Target, a methyltransferase FkbM domain-containing protein from Gemmobacter aquaticus: MGAQAPATVEELQQKLDKLRRRQRRNERAEWASGFLTAVCGMLRPGDLAIDCGANVGDISARLLASGADVIAFDPEPFAVEKLRHRFADEARFQLIGAAVGTCKGTVHLMRASNFDDNAALGSVKSTVVTGGRMIDETEGNTIAVEQIDFVAFLRDQIARRGEIAFLKMDIEGAELDLIPAIDAAGLFDHIRCTVVETHERKFRARRDDFARMRADIAARHSPSRVNLDWI

Starting nanobody (VHH): QVQLVESGGGLVQAGGSLRLSCAASGFTVSSYNMWWYRQAPGKEREWVAAIISRGGSLWYADSVKGRFTISRDNAKNTVYLQMNSLKPEDTAVYYCNVYIRKGPFDDDDYWGQGTQVTVSA

Computed backbone of the complex, before any changes:
Amino acid sequence: MGAQAPATVEELQQKLDKLRRRQRRNERAEWASGFLTAVCGMLRPGDLAIDCGANVGDISARLLASGADVIAFDPEPFAVEKLRHRFADEARFQLIGAAVGTCKGTVHLMRASNFDDNAALGSVKSTVVTGGRMIDETEGNTIAVEQIDFVAFLRDQIARRGEIAFLKMDIEGAELDLIPAIDAAGLFDHIRCTVVETHERKFRARRDDFARMRADIAARHSPSRVNLDWI
Amino acid sequence: QVQLVESGGGLVQAGGSLRLSCAASGFTVSSYNMWWYRQAPGKEREWVAAIISRGGSLWYADSVKGRFTISRDNAKNTVYLQMNSLKPEDTAVYYCNVYIRKGPFDDDDYWGQGTQVTVSA
Repeated sequence: MGAQAPATVEELQQKLDKLRRRQRRNERAEWASGFLTAVCGMLRPGDLAIDCGANVGDISARLLASGADVIAFDPEPFAVEKLRHRFADEARFQLIGAAVGTCKGTVHLMRASNFDDNAALGSVKSTVVTGGRMIDETEGNTIAVEQIDFVAFLRDQIARRGEIAFLKMDIEGAELDLIPAIDAAGLFDHIRCTVVETHERKFRARRDDFARMRADIAARHSPSRVNLDWI
Repeated sequence: QVQLVESGGGLVQAGGSLRLSCAASGFTVSSYNMWWYRQAPGKEREWVAAIISRGGSLWYADSVKGRFTISRDNAKNTVYLQMNSLKPEDTAVYYCNVYIRKGPFDDDDYWGQGTQVTVSA
């Protein structure tokens, strides 16, 4: 009788809660996929798309398939190697192995504690650390990488092309400072569509700063132009 | 052949005005983004104003907003920079510039010879 006893109300509620969380996650993933599909369907040959945090190149590949020219950024050396290999023969792809920020300089990437294991599997997970949140700043777990002035970069590209057709930013918290700088320079009016993966979940002490940034952007730009809720 | 020829520079007292011209040949100014830059002695060349071909948007450096106006005359294939309320720090050689695309990441970068603007106190 005990092995066949019906589930308790608590057990059913826990199971329902788990299924609801999975459903919400799947719906968000489908929405993001649909949004990107629509963006790619509107890109034309000669359009410029920029993929910040390109990682292994999955988003860049979709942008290239749409006919766009693609500039990708990733400061992580293993990501750079994989991107160069993947797109070696692609004349419409350019890689810049640097971090994006508000000024030119050198910054340090902190590697996740399992980085060497994940590098063998083709997974790269690194974060920019200035006063780092995730790891002791002892020297064995950092690498120095170049950072470019991304506002200046965007301005130069808009000068050359008249418009950036698509900008994706997945840059591990740097968006908190960079988005207001782009907005202050008036550049979002010259970028057809921007999508951002924000990282307030990784930077909980900065949660109120993210909320303020989101409110300021929403007050000034349509979410179809500057989409902070893509993923 | 692409050429840019600037004119209209000169000596002017602070608070005065000048209009610079950039006569273009070898391309149609309305089809390309057109730029004004300036370079003061001992300083790096800096961006001043732009007119963007798509949509006709006008861009200005913060240091000249409200004082300078960029425009173009398509019939004359010429770009202008109207400079009002001039200050001594506006003293520089002013250059006209265009980027002409040859490939996905390959642009030819054309400059004029420049025209001198000198603003006296």

The site comprised a helical stretch of the target (Arg155 to Arg161), the following loop (Gly162, Glu163), strand residues Asp69 to Ile71, Phe93 and Gln94, and nearby loop residues including Arg92 and His190. Numbering is sequential along each chain and follows no antibody scheme. All structures and effects on binding were computed with a predictive model; none was measured. Each design was compared with the parent sequence, the best obtained up to that point.

The binder replacements Ile52Phe and Phe105Thr together made a design far less likely to bind, by the model. In the parent sequence, Ile52 of CDR2 lay against target Gly162, and Phe105 of CDR3 spanned target Asp69, Ile71, Arg92, Phe93 and Gln94. The variant had no reliable pose. Crowding at 52 or loss of the broad ring at 105 could have been responsible.

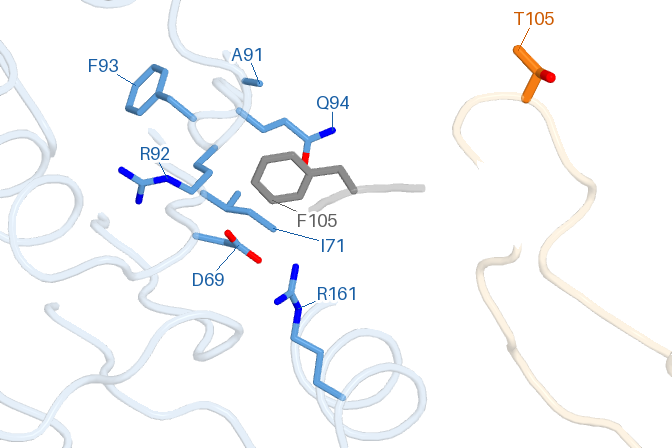
Phe105Thr, overlaid on the parent pose near target Asp69, Ile71 and Arg92 to Gln94, with the old side chain gray, the new one orange and target residues blue. Only one of the repeated predictions is pictured each time, with dashes for its possible hydrogen bonds; the text follows the consensus of the predictions, so the two can differ.

Pro104Leu, in CDR3, left the nanobody much less likely to bind, and the model could not place it with confidence. Pro104 had rested on target Arg92 while its backbone hydrogen-bonded to target Arg161. Proline restricts the backbone, so leucine may have loosened the loop that presented both this bond and Phe105.

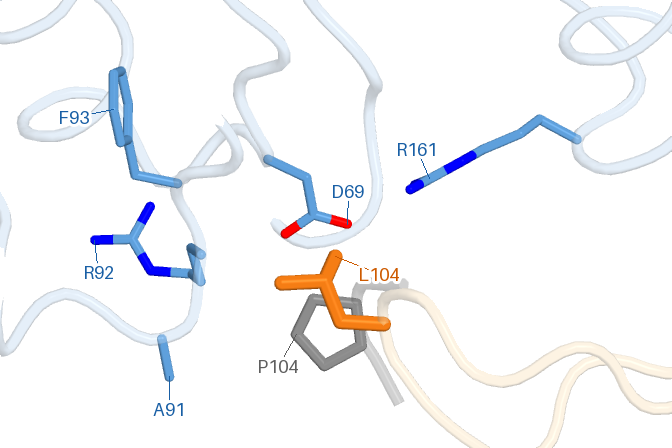
Pro104Leu, with target Asp69, Ala91, Arg92, Phe93 and Arg161.

With Asn33Tyr in CDR1 and Tyr99Ile in CDR3, the model judged binding less likely. Asn33 had hydrogen-bonded to the backbone of target Ala159, whereas Tyr33 lay against target Arg161 and Gly162 without that bond. Ile99 kept the tyrosine's contact with target Arg160 but not with Ala159. Binder Pro104 gained contacts with target Asp69 and Ala91, which apparently did not compensate. Both replacements withdrew from Ala159, and their effects could not be separated.

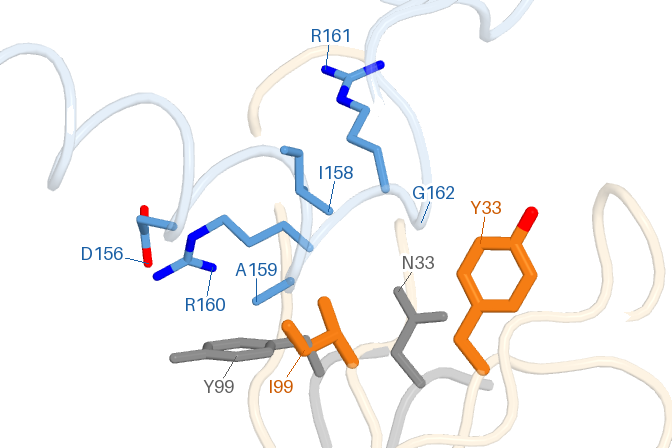
Asn33Tyr and Tyr99Ile, with target Asp156 and Ile158 to Gly162.

A design carrying Arg54Ile and Phe105Tyr was predicted to be far less likely to bind. Arg54 of CDR2 had formed a salt bridge with target Glu163, although it also lay near the like charges of target Arg44 and Arg192. Isoleucine could not form that bridge, and tyrosine added a hydroxyl to a ring already surrounded by target residues. No dependable pose emerged, and either change may have been the cause.

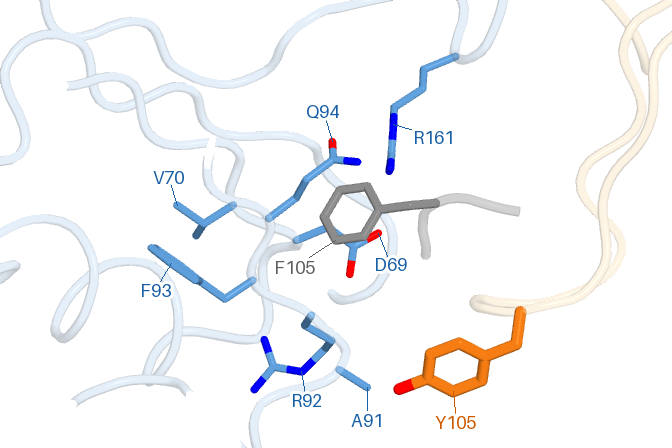
Phe105Tyr, overlaid on the parent pose near target Asp69, Val70 and Ala91 to Gln94.

Combining Asn33Leu with Phe105Pro also made binding much less likely in the model, with no settled pose. Leucine lacked the polar group through which Asn33 had bonded to target Ala159. Proline could not cover the surface that Phe105 had occupied, and may also have bent CDR3.

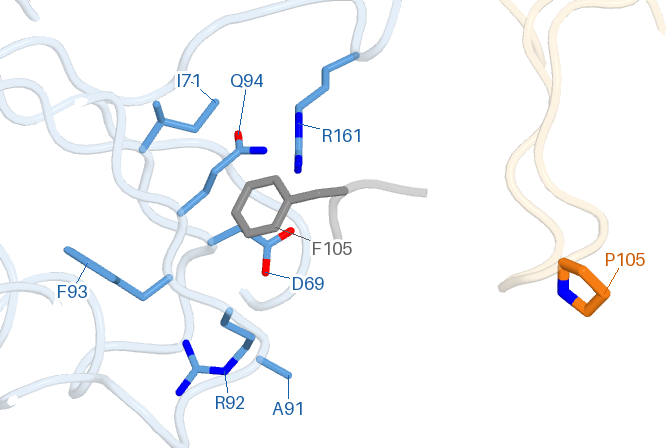
Phe105Pro, overlaid on the parent pose near target Asp69, Ile71 and Arg92 to Gln94.

Pro104Ile and Asp107Trp, both in CDR3, gave a design that was more likely to bind, by the model, and it became the parent sequence. Ile104 kept the backbone hydrogen bond to target Arg161 and extended the packing from target Arg92 to Asp69 and Ala91. Trp107 gave up the aspartate's salt bridge with target Arg160 and lay against both Arg160 and Arg161, whose long, flat-ended side chains can suit an indole ring. Binder Arg101 stopped packing against target Arg161 and formed a salt bridge with target Asp69. Binder Arg54 paired with target Asp47, and binder Trp47 reached target Leu187.

Isoleucine branches close to the backbone and may have restrained the loop where leucine had not. However, neither replacement was tested alone, so the gain belonged to the pair.

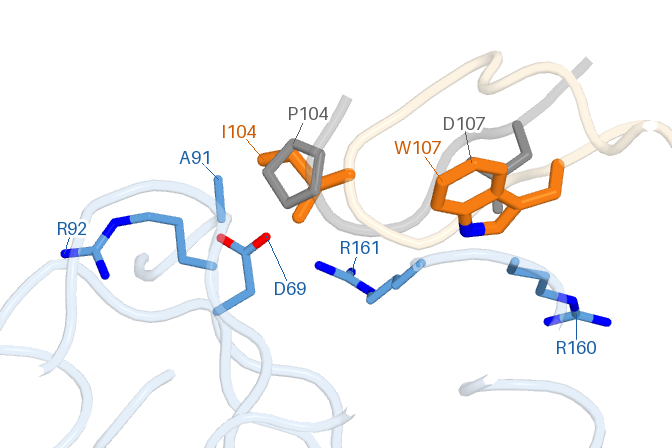
Pro104Ile and Asp107Trp, with target Asp69, Ala91, Arg92, Arg160 and Arg161.

After the replacements Ile52Gly and Phe105Asn, predicted binding was far less likely, and the pose was uncertain. Glycine removed the side chain that had met target Gly162. Asparagine put a small amide in place of the Phe105 ring, which in this parent sequence also touched target Val70. Both changes stripped away nonpolar surface, a plausible reason for the loss.

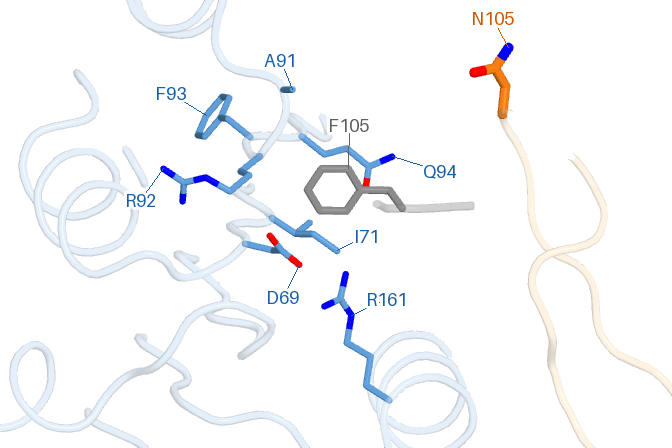
Phe105Asn, overlaid on the parent pose near target Asp69, Ile71 and Arg92 to Gln94.

The CDR3 pair Tyr99Phe and Gly103Asn left the nanobody about as likely to bind as before, by the model, and was not retained. Phe99 lay against target Ala159 and Arg160 as tyrosine had, suggesting that the hydroxyl contributed little. Position 103 made no consistent target contact as either residue. Binder Trp35 lost contact with target Ile158, and binder Trp47 with target His190, at no evident cost.

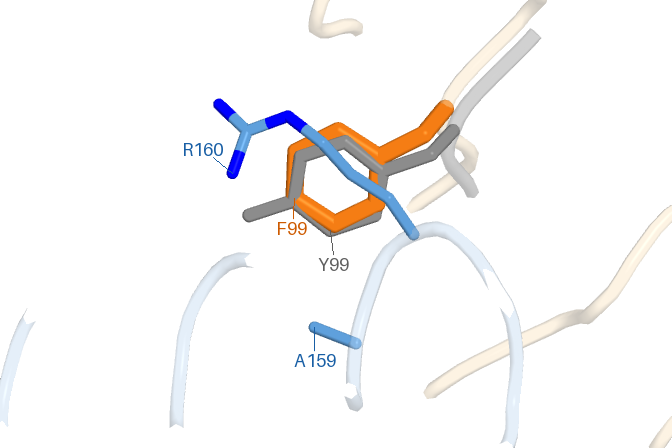
Tyr99Phe, with target Ala159 and Arg160.

Phe105Leu alone produced a design that the model found far less likely to bind and could not position reliably. Leucine preserved the nonpolar character, but not the ring that had covered target Asp69 to Ile71 and Arg92 to Gln94. This patch therefore appeared to need the size and flat shape of phenylalanine. The result suggested that position 105 could also have accounted for the earlier paired losses involving it, without clearing the accompanying replacements.

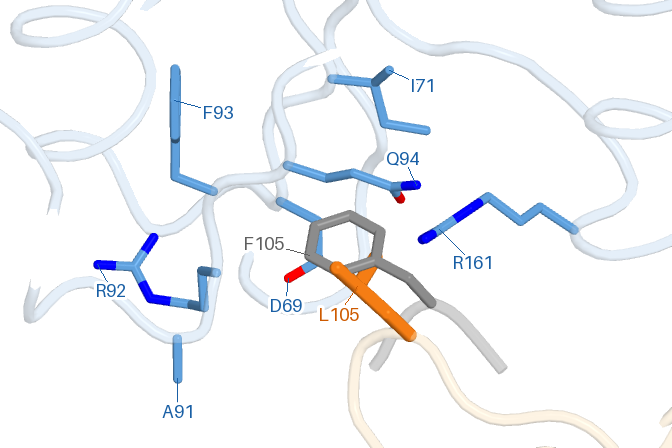
Phe105Leu, with target Asp69, Ile71, Ala91 to Gln94 and Arg161.

The model rated Asn33Thr more likely to bind, and this replacement was carried forward. In the parent sequence, Asn33 now only grazed target Arg160, Arg161 and Gly162. Thr33 restored the hydrogen bond to the backbone of target Ala159 and also packed against that residue, probably because its hydroxyl and methyl groups fitted the short distance to the helix.

The pose shifted as well. Binder Arg54 settled against target Gly162 and Glu163, regaining its salt bridge with the latter. Binder Trp35 and Trp47 lost contact with target Ile158, and Trp35 lost a hydrogen bond to the Ala159 backbone. The gain may thus have reflected the rearrangement as well as the local fit.

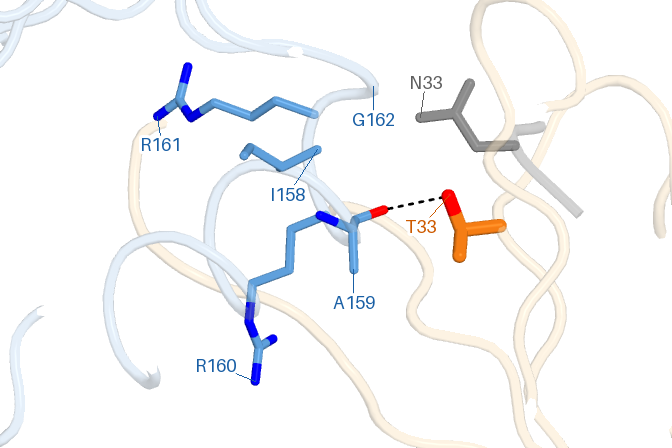
Asn33Thr, with target Ile158 to Gly162.

Tyr99Gln made the design more likely to bind, by the model, and entered the parent sequence. Both residues lay against target Arg160, so the contacts did not explain the difference. A slimmer, flexible, polar side chain may have sat more comfortably beside the arginine than a ring did.

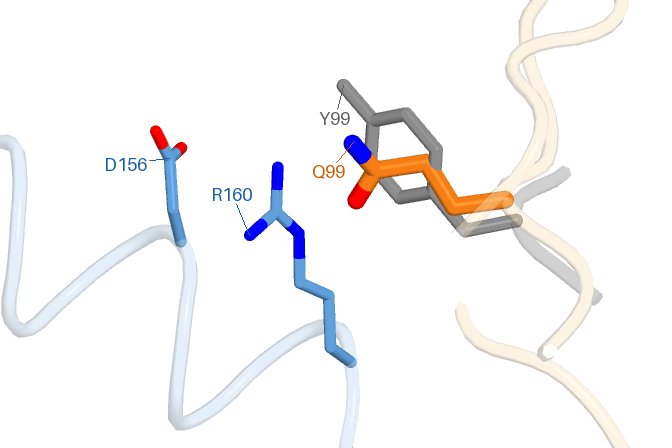
Tyr99Gln, with target Asp156 and Arg160.

With Gln99Phe, binding became less likely in the model, and glutamine was kept. Contact with target Arg160 again persisted. The result agreed with the earlier similarity of tyrosine and phenylalanine, and suggested a preference for the amide over either ring.

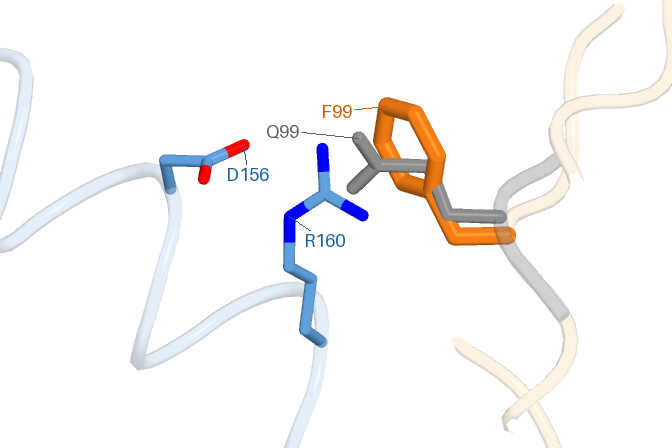
Gln99Phe, with target Asp156 and Arg160.

Ser53Thr, in CDR2, left the predicted likelihood of binding essentially unchanged and was not adopted. Serine had only brushed target Ala159 and Gly162, and threonine added a similarly faint contact with target Arg161. The extra methyl group seemed to find little to pack against.

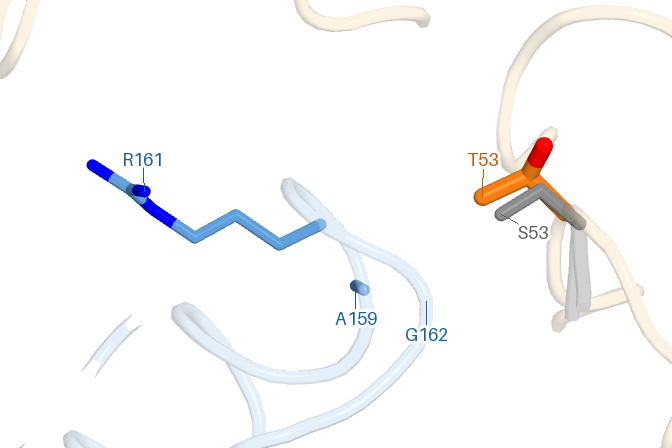
Ser53Thr, with target Ala159, Arg161 and Gly162.

The Gly55Arg design, also altered in CDR2, was about as likely to bind as the parent sequence, by the model, and was set aside. Glycine had made no regular contact, whereas arginine hydrogen-bonded to the backbone of target Asp189. The cost of immobilizing a long side chain at the edge of the interface may have offset that bond.

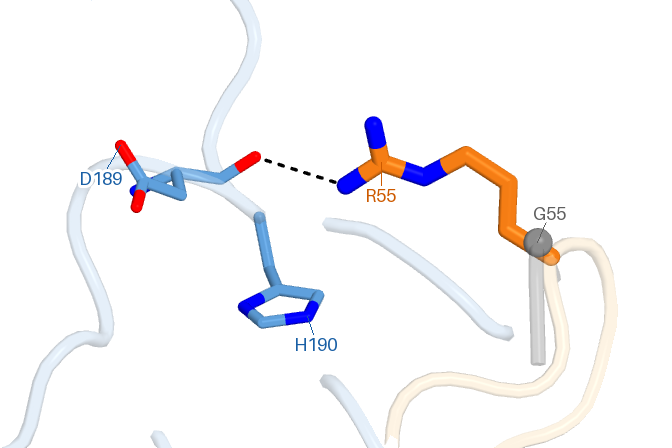
Gly55Arg, with target Asp189 and His190.

The best design carried Asn33Thr, Tyr99Gln, Pro104Ile and Asp107Trp. It had a confidently predicted interface and was far more likely to bind than the starting nanobody, by the model.

Final sequence: QVQLVESGGGLVQAGGSLRLSCAASGFTVSSYTMWWYRQAPGKEREWVAAIISRGGSLWYADSVKGRFTISRDNAKNTVYLQMNSLKPEDTAVYYCNVQIRKGIFDWDDYWGQGTQVTVSA

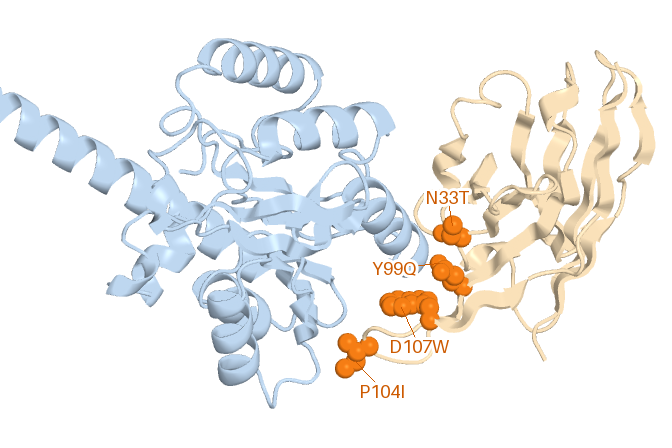
The final complex, with the target pale blue, the binder pale orange and side chains differing from the start as orange spheres.

The predictions favored a binder that covered the target's strand patch with phenylalanine at 105 and met the backbone of target Ala159 with a small hydrogen-bonding residue at 33, threonine above all. They favored glutamine at 99 beside target Arg160 and, as a pair, isoleucine at 104 against target Asp69, Ala91 and Arg92 with tryptophan at 107 against target Arg160 and Arg161. The final model also included salt bridges from binder Arg54 to target Glu163 and from binder Arg101 to target Asp69. Binder Trp35, Trp47 and Trp59 lay along the helix, and Trp59 hydrogen-bonded to target His190, although these tryptophans were never varied.

The predictions disfavored leucine at 104, aromatic rings at 99 and every design that replaced Phe105. Larger residues at 33 and replacements of Ile52 or Arg54 appeared only in unfavorable pairs, so the evidence against them was weaker. The changes tried at the peripheral positions 53, 55 and 103 brought no predicted benefit.